Mutating a helical minibinder against AhpD

The starting design is a 67-residue minibinder that lays its first and third helices against the bacterial alkyl hydroperoxide reductase AhpD. All structures and binding effects described here come from computation, and none should be taken as an experimental result.

Target sequence: MNIDSIRERLPDTAKDIRLNLGNVSRSEHLSERQLWGTLVATALAVRCPELAAAIDAEAAEHLSEADLQLAKSVATTMAMNNVYYRFVHLLGKPEYSQLPARLRMQALGGPEEGKLDRELWALAVSAVNGCGMCVQAHEAVLAAGGVSSLQIQDAVRIAATVSAAATALTSCAASPSTN

Starting binder sequence: NNYMIIMILIDFYLYQLIDLLEEAKDEEKKKKYEKKRKKFQKLAKEAMKSGDLQQLVKKILKIDKEQ

Predicted structure:
Amino acid sequence: MNIDSIRERLPDTAKDIRLNLGNVSRSEHLSERQLWGTLVATALAVRCPELAAAIDAEAAEHLSEADLQLAKSVATTMAMNNVYYRFVHLLGKPEYSQLPARLRMQALGGPEEGKLDRELWALAVSAVNGCGMCVQAHEAVLAAGGVSSLQIQDAVRIAATVSAAATALTSCAASPSTN
Amino acid sequence: NNYMIIMILIDFYLYQLIDLLEEAKDEEKKKKYEKKRKKFQKLAKEAMKSGDLQQLVKKILKIDKEQ
């Protein structure tokens, strides 16, 4: 089970996404850990089990089990944060932005080693979930840490392609054959 | 809209130190986390007052390297 098996299932109405999926693992600017962690985290964020299973299986050839689980922890934590901070932003009242969130987010923290990779994964998940304030917060840390706009663009290109693939697979699944 | 971003970063990094303090079981770890928390609290106050996002993120990265 791999990304190519997903590509083969996409209908001709999603030809562009099939082609874009062919390119997601070929980044000029991302390290292997950045690339595959982004794929794993965004595949979880789009909530498409078939897509996530294919990506996880292929990612296991490129990531340690610890990094695989860490990317998933980041995606899970950001699923929570993206809801909360969109609420704060959309409401726009100062009293809510001044209140402590009182949410545990320890997957975002941890050792200095690998911090920027976790920030990149978190940014990509935040793009999937549409939390602009979280995207901006993670980008600020990434830029200050020396991660280039080209690296960030590649991660978001992955997020966009994974999201579209999930939509395309859902449209295929909407017409199951019953005997 | 630096202030909302600054608030988010404070939530991501300062309040997690409070959780670490509550979980620490030895006095050396408690002292380390408390020192880091005090640095972050001062930084958070300065960032909320100034709106200087770039200074905040540079200091977040510097504090993380002090491990």
């Amino acid at each position: 089970m791999n990304i190519d098996s997903i590509r083969e299932r996409l209908p001709d109405t999603a030809k562009d996404i099939r082609l874009n999926l062919g390119n997601v693992s070929r980044s000029e600017h991302l390290s292997e850990r950045q690339l595959w962690g982004t794929l794993v985290a965004t595949a979880l964020a789009v909530r498409c089990p078939e897509l996530a299973a294919a990506i996880d299986a292929e990612a296991a050839e490129h990531l340690s089990e610890a990094d695989l689980q860490l990317a998933k922890s980041v995606a899970t934590t950001m699923a929570m944060n993206n809801v909360y901070y969109r609420f704060v932003h959309l409401l726009g009242k100062p009293e809510y932005s001044q209140l402590p969130a009182r949410l545990r987010m320890q997957a975002l923290g941890g050792p200095e080693e690998g911090k920027l990779d976790r920030e990149l994964w978190a940014l990509a998940v935040s793009a999937v979930n549409g939390c602009g304030m979280c995207v901006q917060a993670h980008e600020a840390v990434l830029a200050a840490g020396g991660v280039s706009s080209l690296q960030i663009q590649d991660a978001v290109r992955i997020a966009a392609t994974v999201s579209a693939a999930a939509t395309a697979l859902t449209s295929c699944a909407a017409s199951p054959s019953t005997n | 809209n630096n202030y909302m971003i600054i608030m988010i970063l404070i939530d991501f990094y300062l309040y997690q130190l409070i959780d670490l303090l509550e979980e620490a079981k030895d006095e050396e770890k408690k002292k380390k986390y408390e020192k880091k928390r005090k640095k972050f609290q001062k930084l958070a106050k300065e960032a909320m007052k100034s709106g200087d996002l770039q200074q905040l993120v540079k200091k977040i990265l510097k504090i993380d390297k002090e491990q």

The binder's first helix makes most of the contacts. Its Met4, Ile5, Ile8 and Leu9 cover a helical patch around the target's Met133 and Ala137, while its Phe12 sits among the target's Asn81, Tyr85, Met105, Leu108 and His138. The binder's Asp11 hydrogen-bonds to that same Tyr85, and its Asp19 forms a salt bridge with the target's Arg104. On the third helix, Leu53, Val57 and Leu61 lie along the target's Ala140, Val141 and Ala144, and Asp64 pairs with the target's Lys115.

Each round mutates the best design so far, called the incumbent, and is judged against it. Mutations always refer to the binder.

Round 1 tries I5Y, which is predicted to bind far worse. The binder's Ile5 rests against the target's Gln136 and Ala137, but with tyrosine there the complex cannot be modelled reliably. A large ring may simply not fit so close to the target helix. The starting design remains the incumbent.

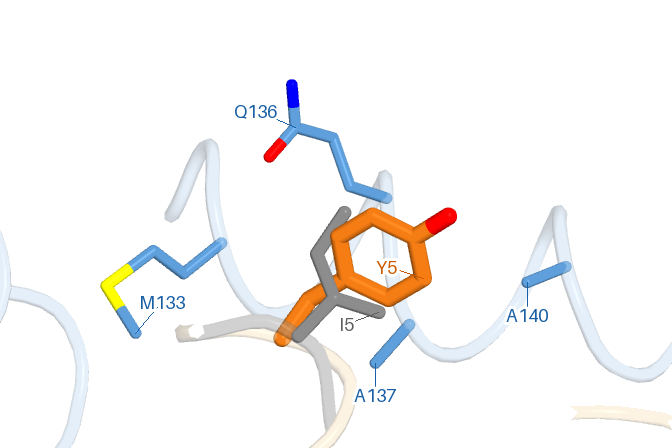
I5Y near the target's Met133, Gln136, Ala137 and Ala140, with the old side chain in gray, the new one in orange and target residues in blue. Each close-up shows one of several predicted models, with close polar atoms joined by dashes; some don't hold up in repeat predictions, and the text doesn't count them.

In round 2, D11W is predicted to diminish binding. Tryptophan gives up the aspartate's hydrogen bond to the target's Tyr85, bonding instead to the backbone of Ser97 and lying against Gln98, Leu99 and Pro100. The binder's Met4, Ile8 and Phe12 also lose contacts, so the new surface apparently fails to repay the disturbance. The mutation is dropped.

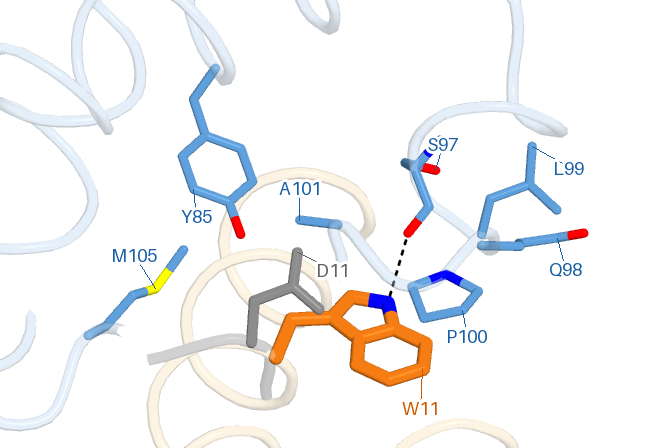
D11W with the target's Tyr85 and the stretch from Ser97 to Ala101.

Round 3 combines D11F with Y15I, and computed binding goes down. Phenylalanine, which cannot accept a hydrogen bond, also leaves the target's Tyr85 for Gln98 through Pro100. At binder position 15, a tyrosine that grazes the target's Pro100 becomes an isoleucine touching Met105. The other losses repeat those of round 2, which casts suspicion on the ring at position 11 without isolating it. Neither mutation is kept.

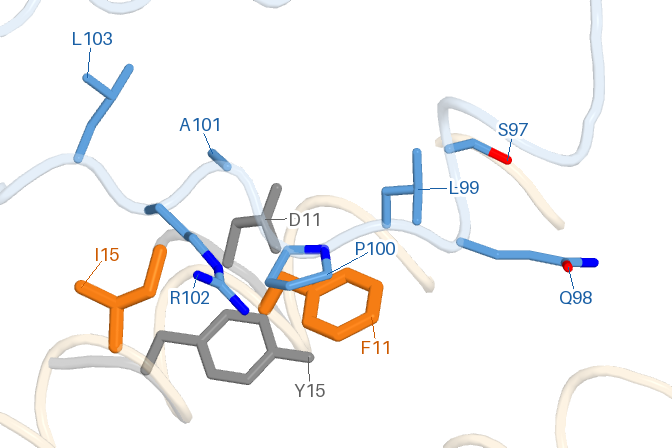
D11F and Y15I beside the target's Ser97 through Leu103.

I8L, in round 4, is predicted to destabilize the complex. Leucine keeps the isoleucine's contacts with the target's Tyr85, Met133 and Ala137 and adds Cys134. Nearby, the binder's Asp11 gains a hydrogen bond to the target's Ala101 backbone, while its Phe12 loses Asn81. Moving the side chain's branch point may unsettle the neighboring packing, though the contacts give no clear explanation. Ile8 stays.

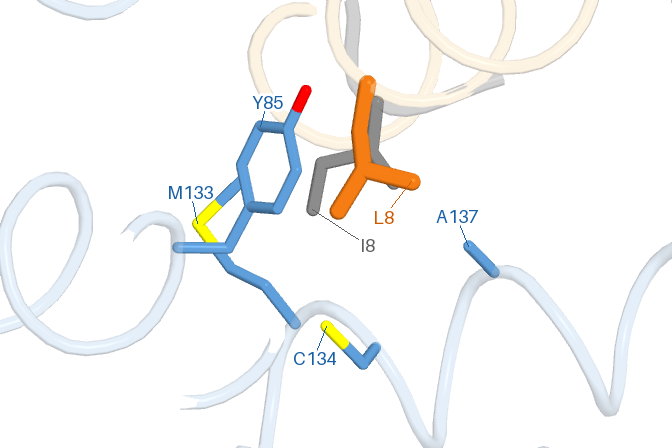
I8L among the target's Tyr85, Met133, Cys134 and Ala137.

Round 5 brings Q16L, and the design is predicted to bind worse. The binder's Gln16 only brushes the target's Met105 and Gln106, whereas leucine settles against Gln106 and Gly109. Closer contact does not account for a loss, so the cause is unclear, and glutamine is retained.

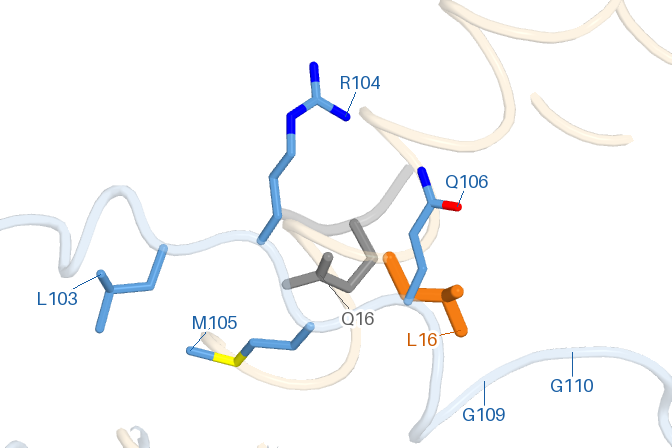
Q16L alongside the target's Met105, Gln106, Gly109 and Gly110.

With D64S in round 6, computed binding goes down. Short, uncharged serine cannot replace the aspartate's salt bridge to the target's Lys115. The binder's Tyr13 also loses a hydrogen bond to the target's Glu119, and its Val57 loses touch with Val141. The charge pair plausibly helps seat the third helix, and Asp64 is kept.

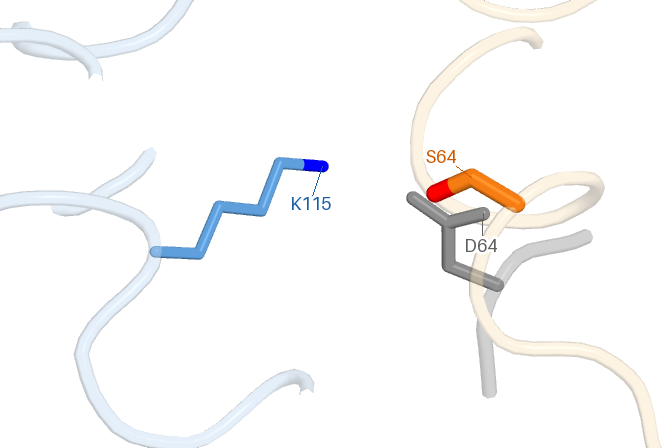
D64S and the target's Lys115, with the old binder superimposed on the new pose.

Round 7 pairs I8L with D11E and is predicted to diminish binding. Leucine again adds the target's Cys134. Glutamate preserves the hydrogen bond to the target's Tyr85 and reaches Pro100 and the Ala101 backbone, but the binder's Phe12 comes away from Asn81, Tyr85 and His138. Since I8L is unfavorable alone, glutamate need not be the cause. The incumbent stands.

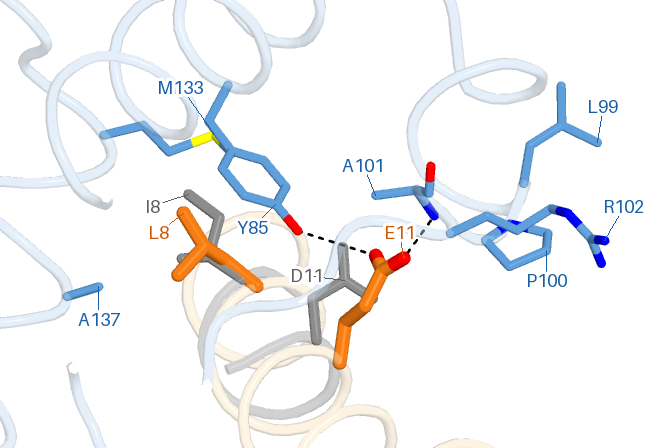
I8L and D11E with the target's Tyr85, Pro100, Ala101, Met133 and Ala137.

In round 8, L20Q and L61M together leave predicted binding about the same. Binder position 20 only skims the target near Gln106 with either side chain. Methionine at 61 stays against the target's Lys115 but lets go of Ala144, and the binder's Met4 loses Val88. These shifts seem to be tolerated, but the pair is not adopted.

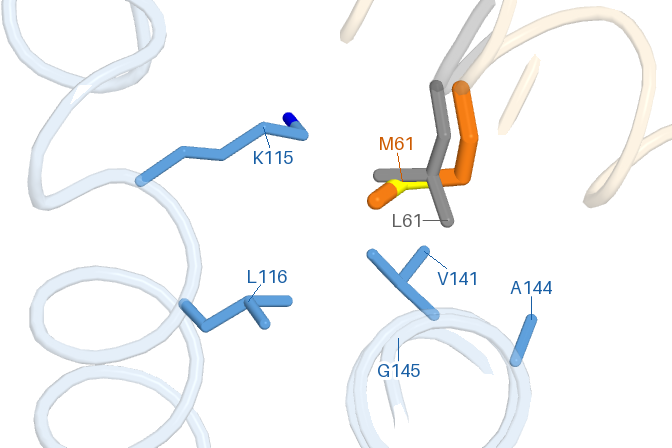
L61M near the target's Lys115, Leu116, Val141 and Ala144.

Round 9 makes I5V, which is predicted to bind better. Valine is one carbon smaller than isoleucine and touches the same target residues, Gln136 and Ala137, so the contacts alone do not explain the gain. Taken with the tyrosine result, it suggests a tight spot where less bulk lets the helices fit more comfortably. This design becomes the incumbent.

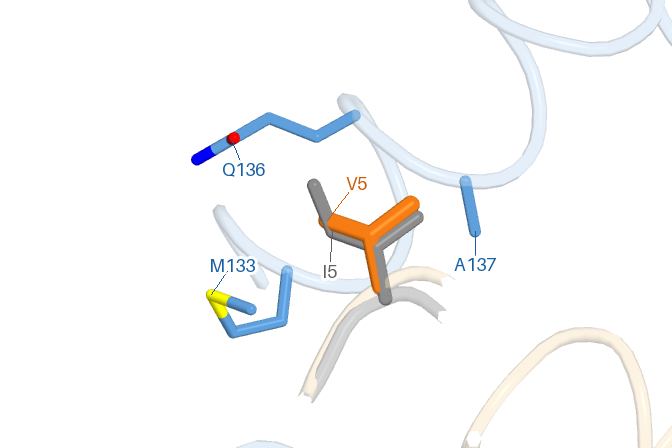
I5V facing the target's Met133, Gln136 and Ala137.

F12L and Y15W arrive together in round 10, and computed binding goes down sharply. Leucine holds the target's Tyr85 and Met105 but loses Asn81, Leu108 and His138. The binder's Tyr15, which in the incumbent hydrogen-bonds to the target's backbone at Ala101 and Arg102, becomes a tryptophan that lies along the loop without those bonds. Either loss could matter, and both mutations are discarded.

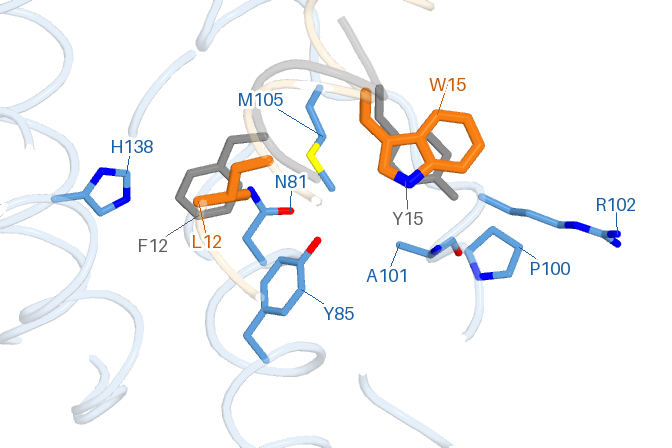
F12L and Y15W with the target's Asn81, Tyr85, Pro100 through Arg102, Met105 and His138.

Round 11 tests L20F, which is predicted to boost binding. The binder's Leu20 has no lasting contact, while phenylalanine reaches the target's Gln106 and Gly109. The binder's Asp19 also gains hydrogen bonds to the backbone of the target's Met105 and Gln106. Glycine leaves the main chain exposed, so the gain may come from having a side chain long enough to engage it. L20F joins I5V in the incumbent.

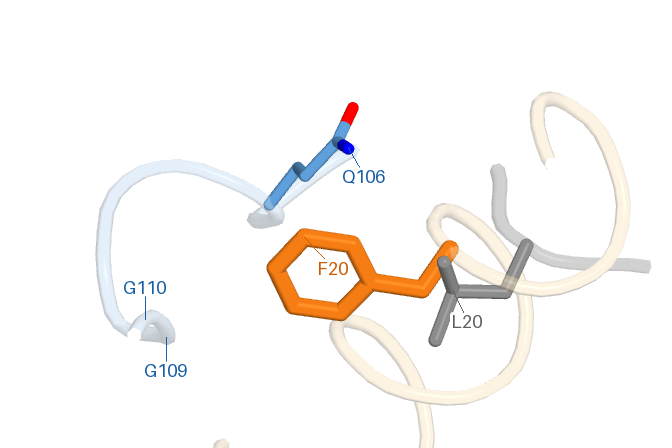
L20F beside the target's Gln106, Gly109 and Gly110.

In round 12, D19G with V57A is predicted to stabilize the complex. Glycine surrenders the aspartate's salt bridge to the target's Arg104 and its backbone hydrogen bonds. Alanine keeps the target's Ala140 and Val141 but no longer reaches Ala144. Meanwhile the binder's Val5, Leu9 and Phe12 pick up the target's Met133, Val141 and Cys134, respectively, although Leu9 loses Ala137 and the binder's Tyr13 loses Lys115. Trimming may let the helices settle differently, but neither mutation can be credited alone. Both are carried forward.

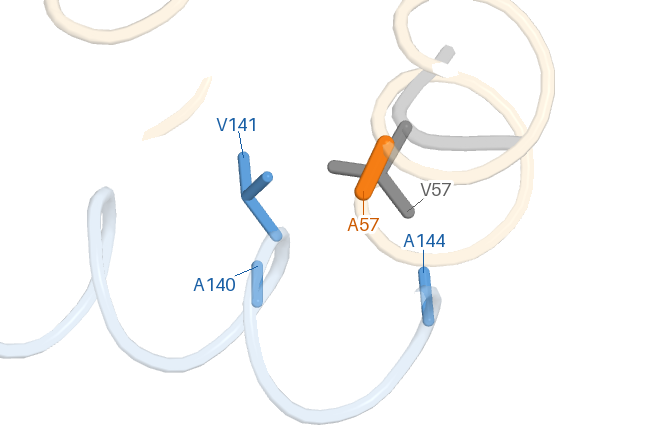
V57A opposite the target's Ala140, Val141 and Ala144.

Round 13 tries F12M, with little change in computed binding. The binder's Phe12 now fills a pocket that includes the target's Met78, Asn81, Tyr85, Leu108 and His138. Methionine touches less of it, reaching Tyr85, Met105 and His138, yet does about as well. An aromatic ring therefore seems dispensable, perhaps because a long, flexible hydrophobic chain can adapt to the space. The incumbent keeps Phe12.

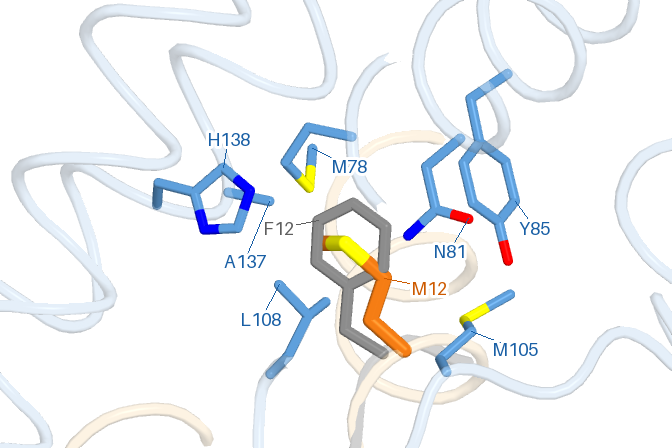
F12M among the target's Met78, Asn81, Tyr85, Met105, Leu108 and His138.

D11E comes alone in round 14 and is predicted to bind about equally well. Glutamate keeps the hydrogen bond to the target's Tyr85 and adds one to the Ala101 backbone, with no evident benefit. Either acid appears to serve, which fits I8L being the liability in round 7. Asp11 remains.

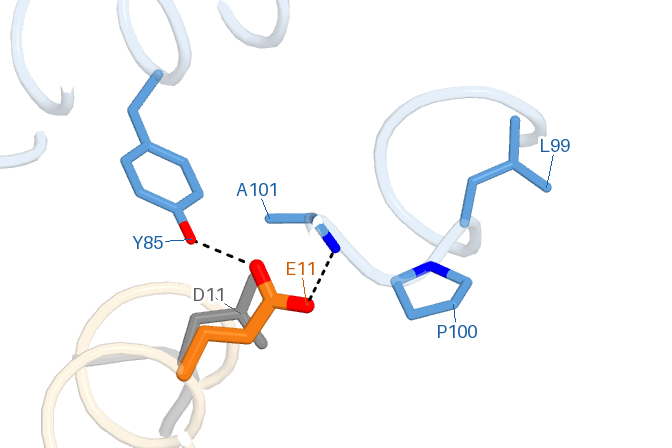
D11E with the target's Tyr85, Leu99, Pro100 and Ala101.

In round 15, Y15W leaves computed binding essentially level. Tryptophan loses the tyrosine's backbone hydrogen bonds but spreads over the target's Pro100, Ala101, Arg102, Arg104 and Met105, which may compensate. This points toward F12L, or the combination, as the trouble in round 10, although the incumbent has changed since then. Tyr15 is retained.

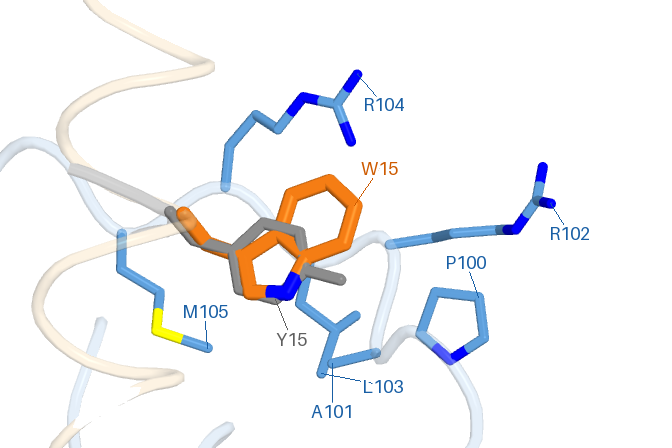
Y15W along the target loop from Pro100 to Met105.

Round 16 combines V5I and D11M, and is predicted to destabilize the complex severely. Isoleucine touches the target's Met133, Gln136 and Ala137, just as valine does. Methionine stays against the target's Tyr85 but loses the hydrogen bond. Undoing an earlier gain and removing that bond probably both cost something, in unknown shares. Neither mutation survives.

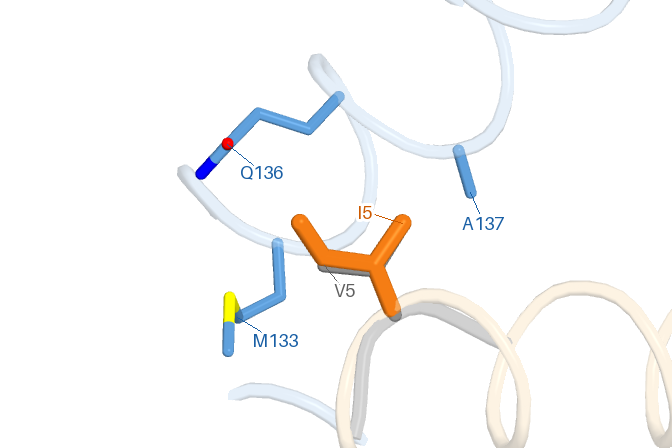
V5I next to the target's Met133, Gln136 and Ala137.

F20K and S50T, in round 17, make little difference to predicted binding. Lysine trades the ring's contacts with the target's Gln106 and Gly109 for a hydrogen bond to the Gly110 backbone. Binder position 50 makes no persistent contact either way. The binder's Asp64 loses its salt bridge to the target's Lys115, so that pairing is not always decisive. Position 20 may be able to engage the loop through either kind of chemistry, but the incumbent is unchanged.

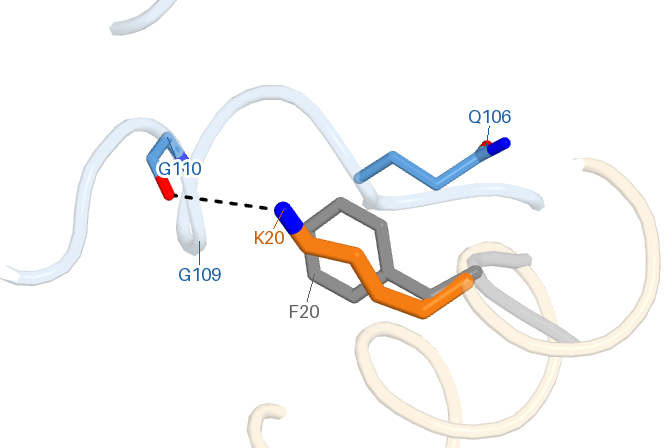
F20K near the target's Gln106, Gly109 and Gly110.

Round 18 makes L9G and D11I, and the design is predicted to bind far worse. No dependable bound arrangement emerges, so new contacts cannot be read. Glycine removes the side chain that meets the target's Val141 and may weaken the helix, while isoleucine cannot hydrogen-bond to the target's Tyr85. Their effects cannot be separated, and both are rejected.

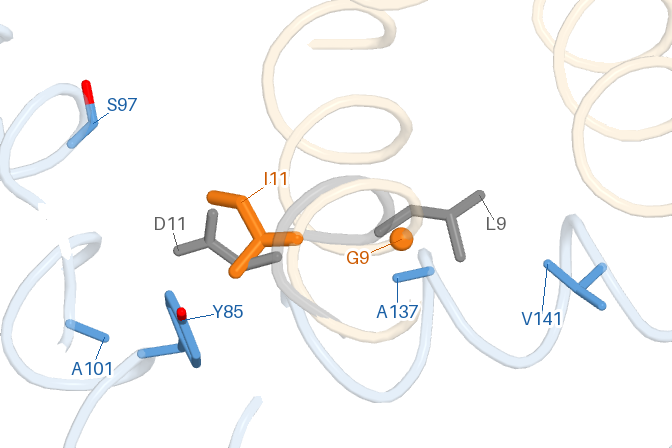
L9G and D11I with the target's Tyr85, Ser97, Ala101, Ala137 and Val141.

The best design overall is the round 12 incumbent, carrying I5V, D19G, L20F and V57A. It is predicted to bind far better than the starting design, and its interface is modelled with confidence. With Asp19 gone, the target's Arg104 forms salt bridges with the binder's Glu22 and Glu23.

Final binder sequence: NNYMVIMILIDFYLYQLIGFLEEAKDEEKKKKYEKKRKKFQKLAKEAMKSGDLQQLAKKILKIDKEQ

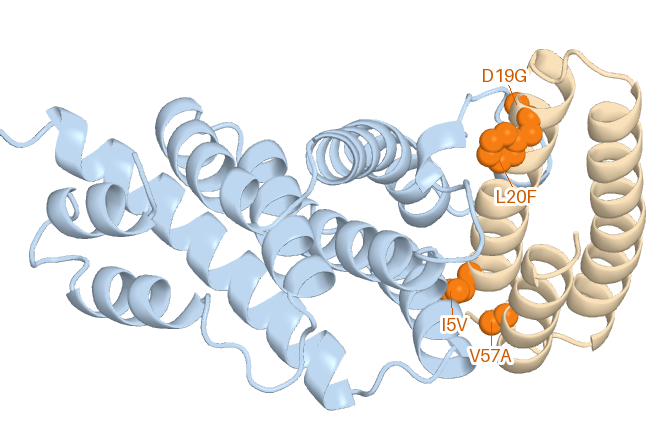
The whole final complex, with the target in pale blue, the binder in pale orange and the side chains that differ from the start as orange spheres.

Against this target, the predictions favor a closely fitted hydrophobic face on the binder's first helix. Near the target's Met133, Gln136 and Ala137, they prefer a small valine at binder position 5 and isoleucine over leucine at 8. The pocket by the target's Tyr85 and His138 takes phenylalanine or methionine at 12. Beside it, position 11 does best with an acid that can hydrogen-bond to Tyr85, as every design with a hydrophobic replacement fares worse.

The target's loops appear more accommodating, accepting tyrosine or tryptophan at binder position 15 and a far-reaching phenylalanine or lysine at 20. On the third helix, the predictions support aspartate at 64 facing the target's Lys115, and alanine at 57, tested only alongside glycine at 19. They argue against bulk at 5, leucine at 16 and serine at 64, and, less certainly because these come in pairs, against leucine at 12 and glycine at 9. Throughout, they favor good fit over simply adding contact.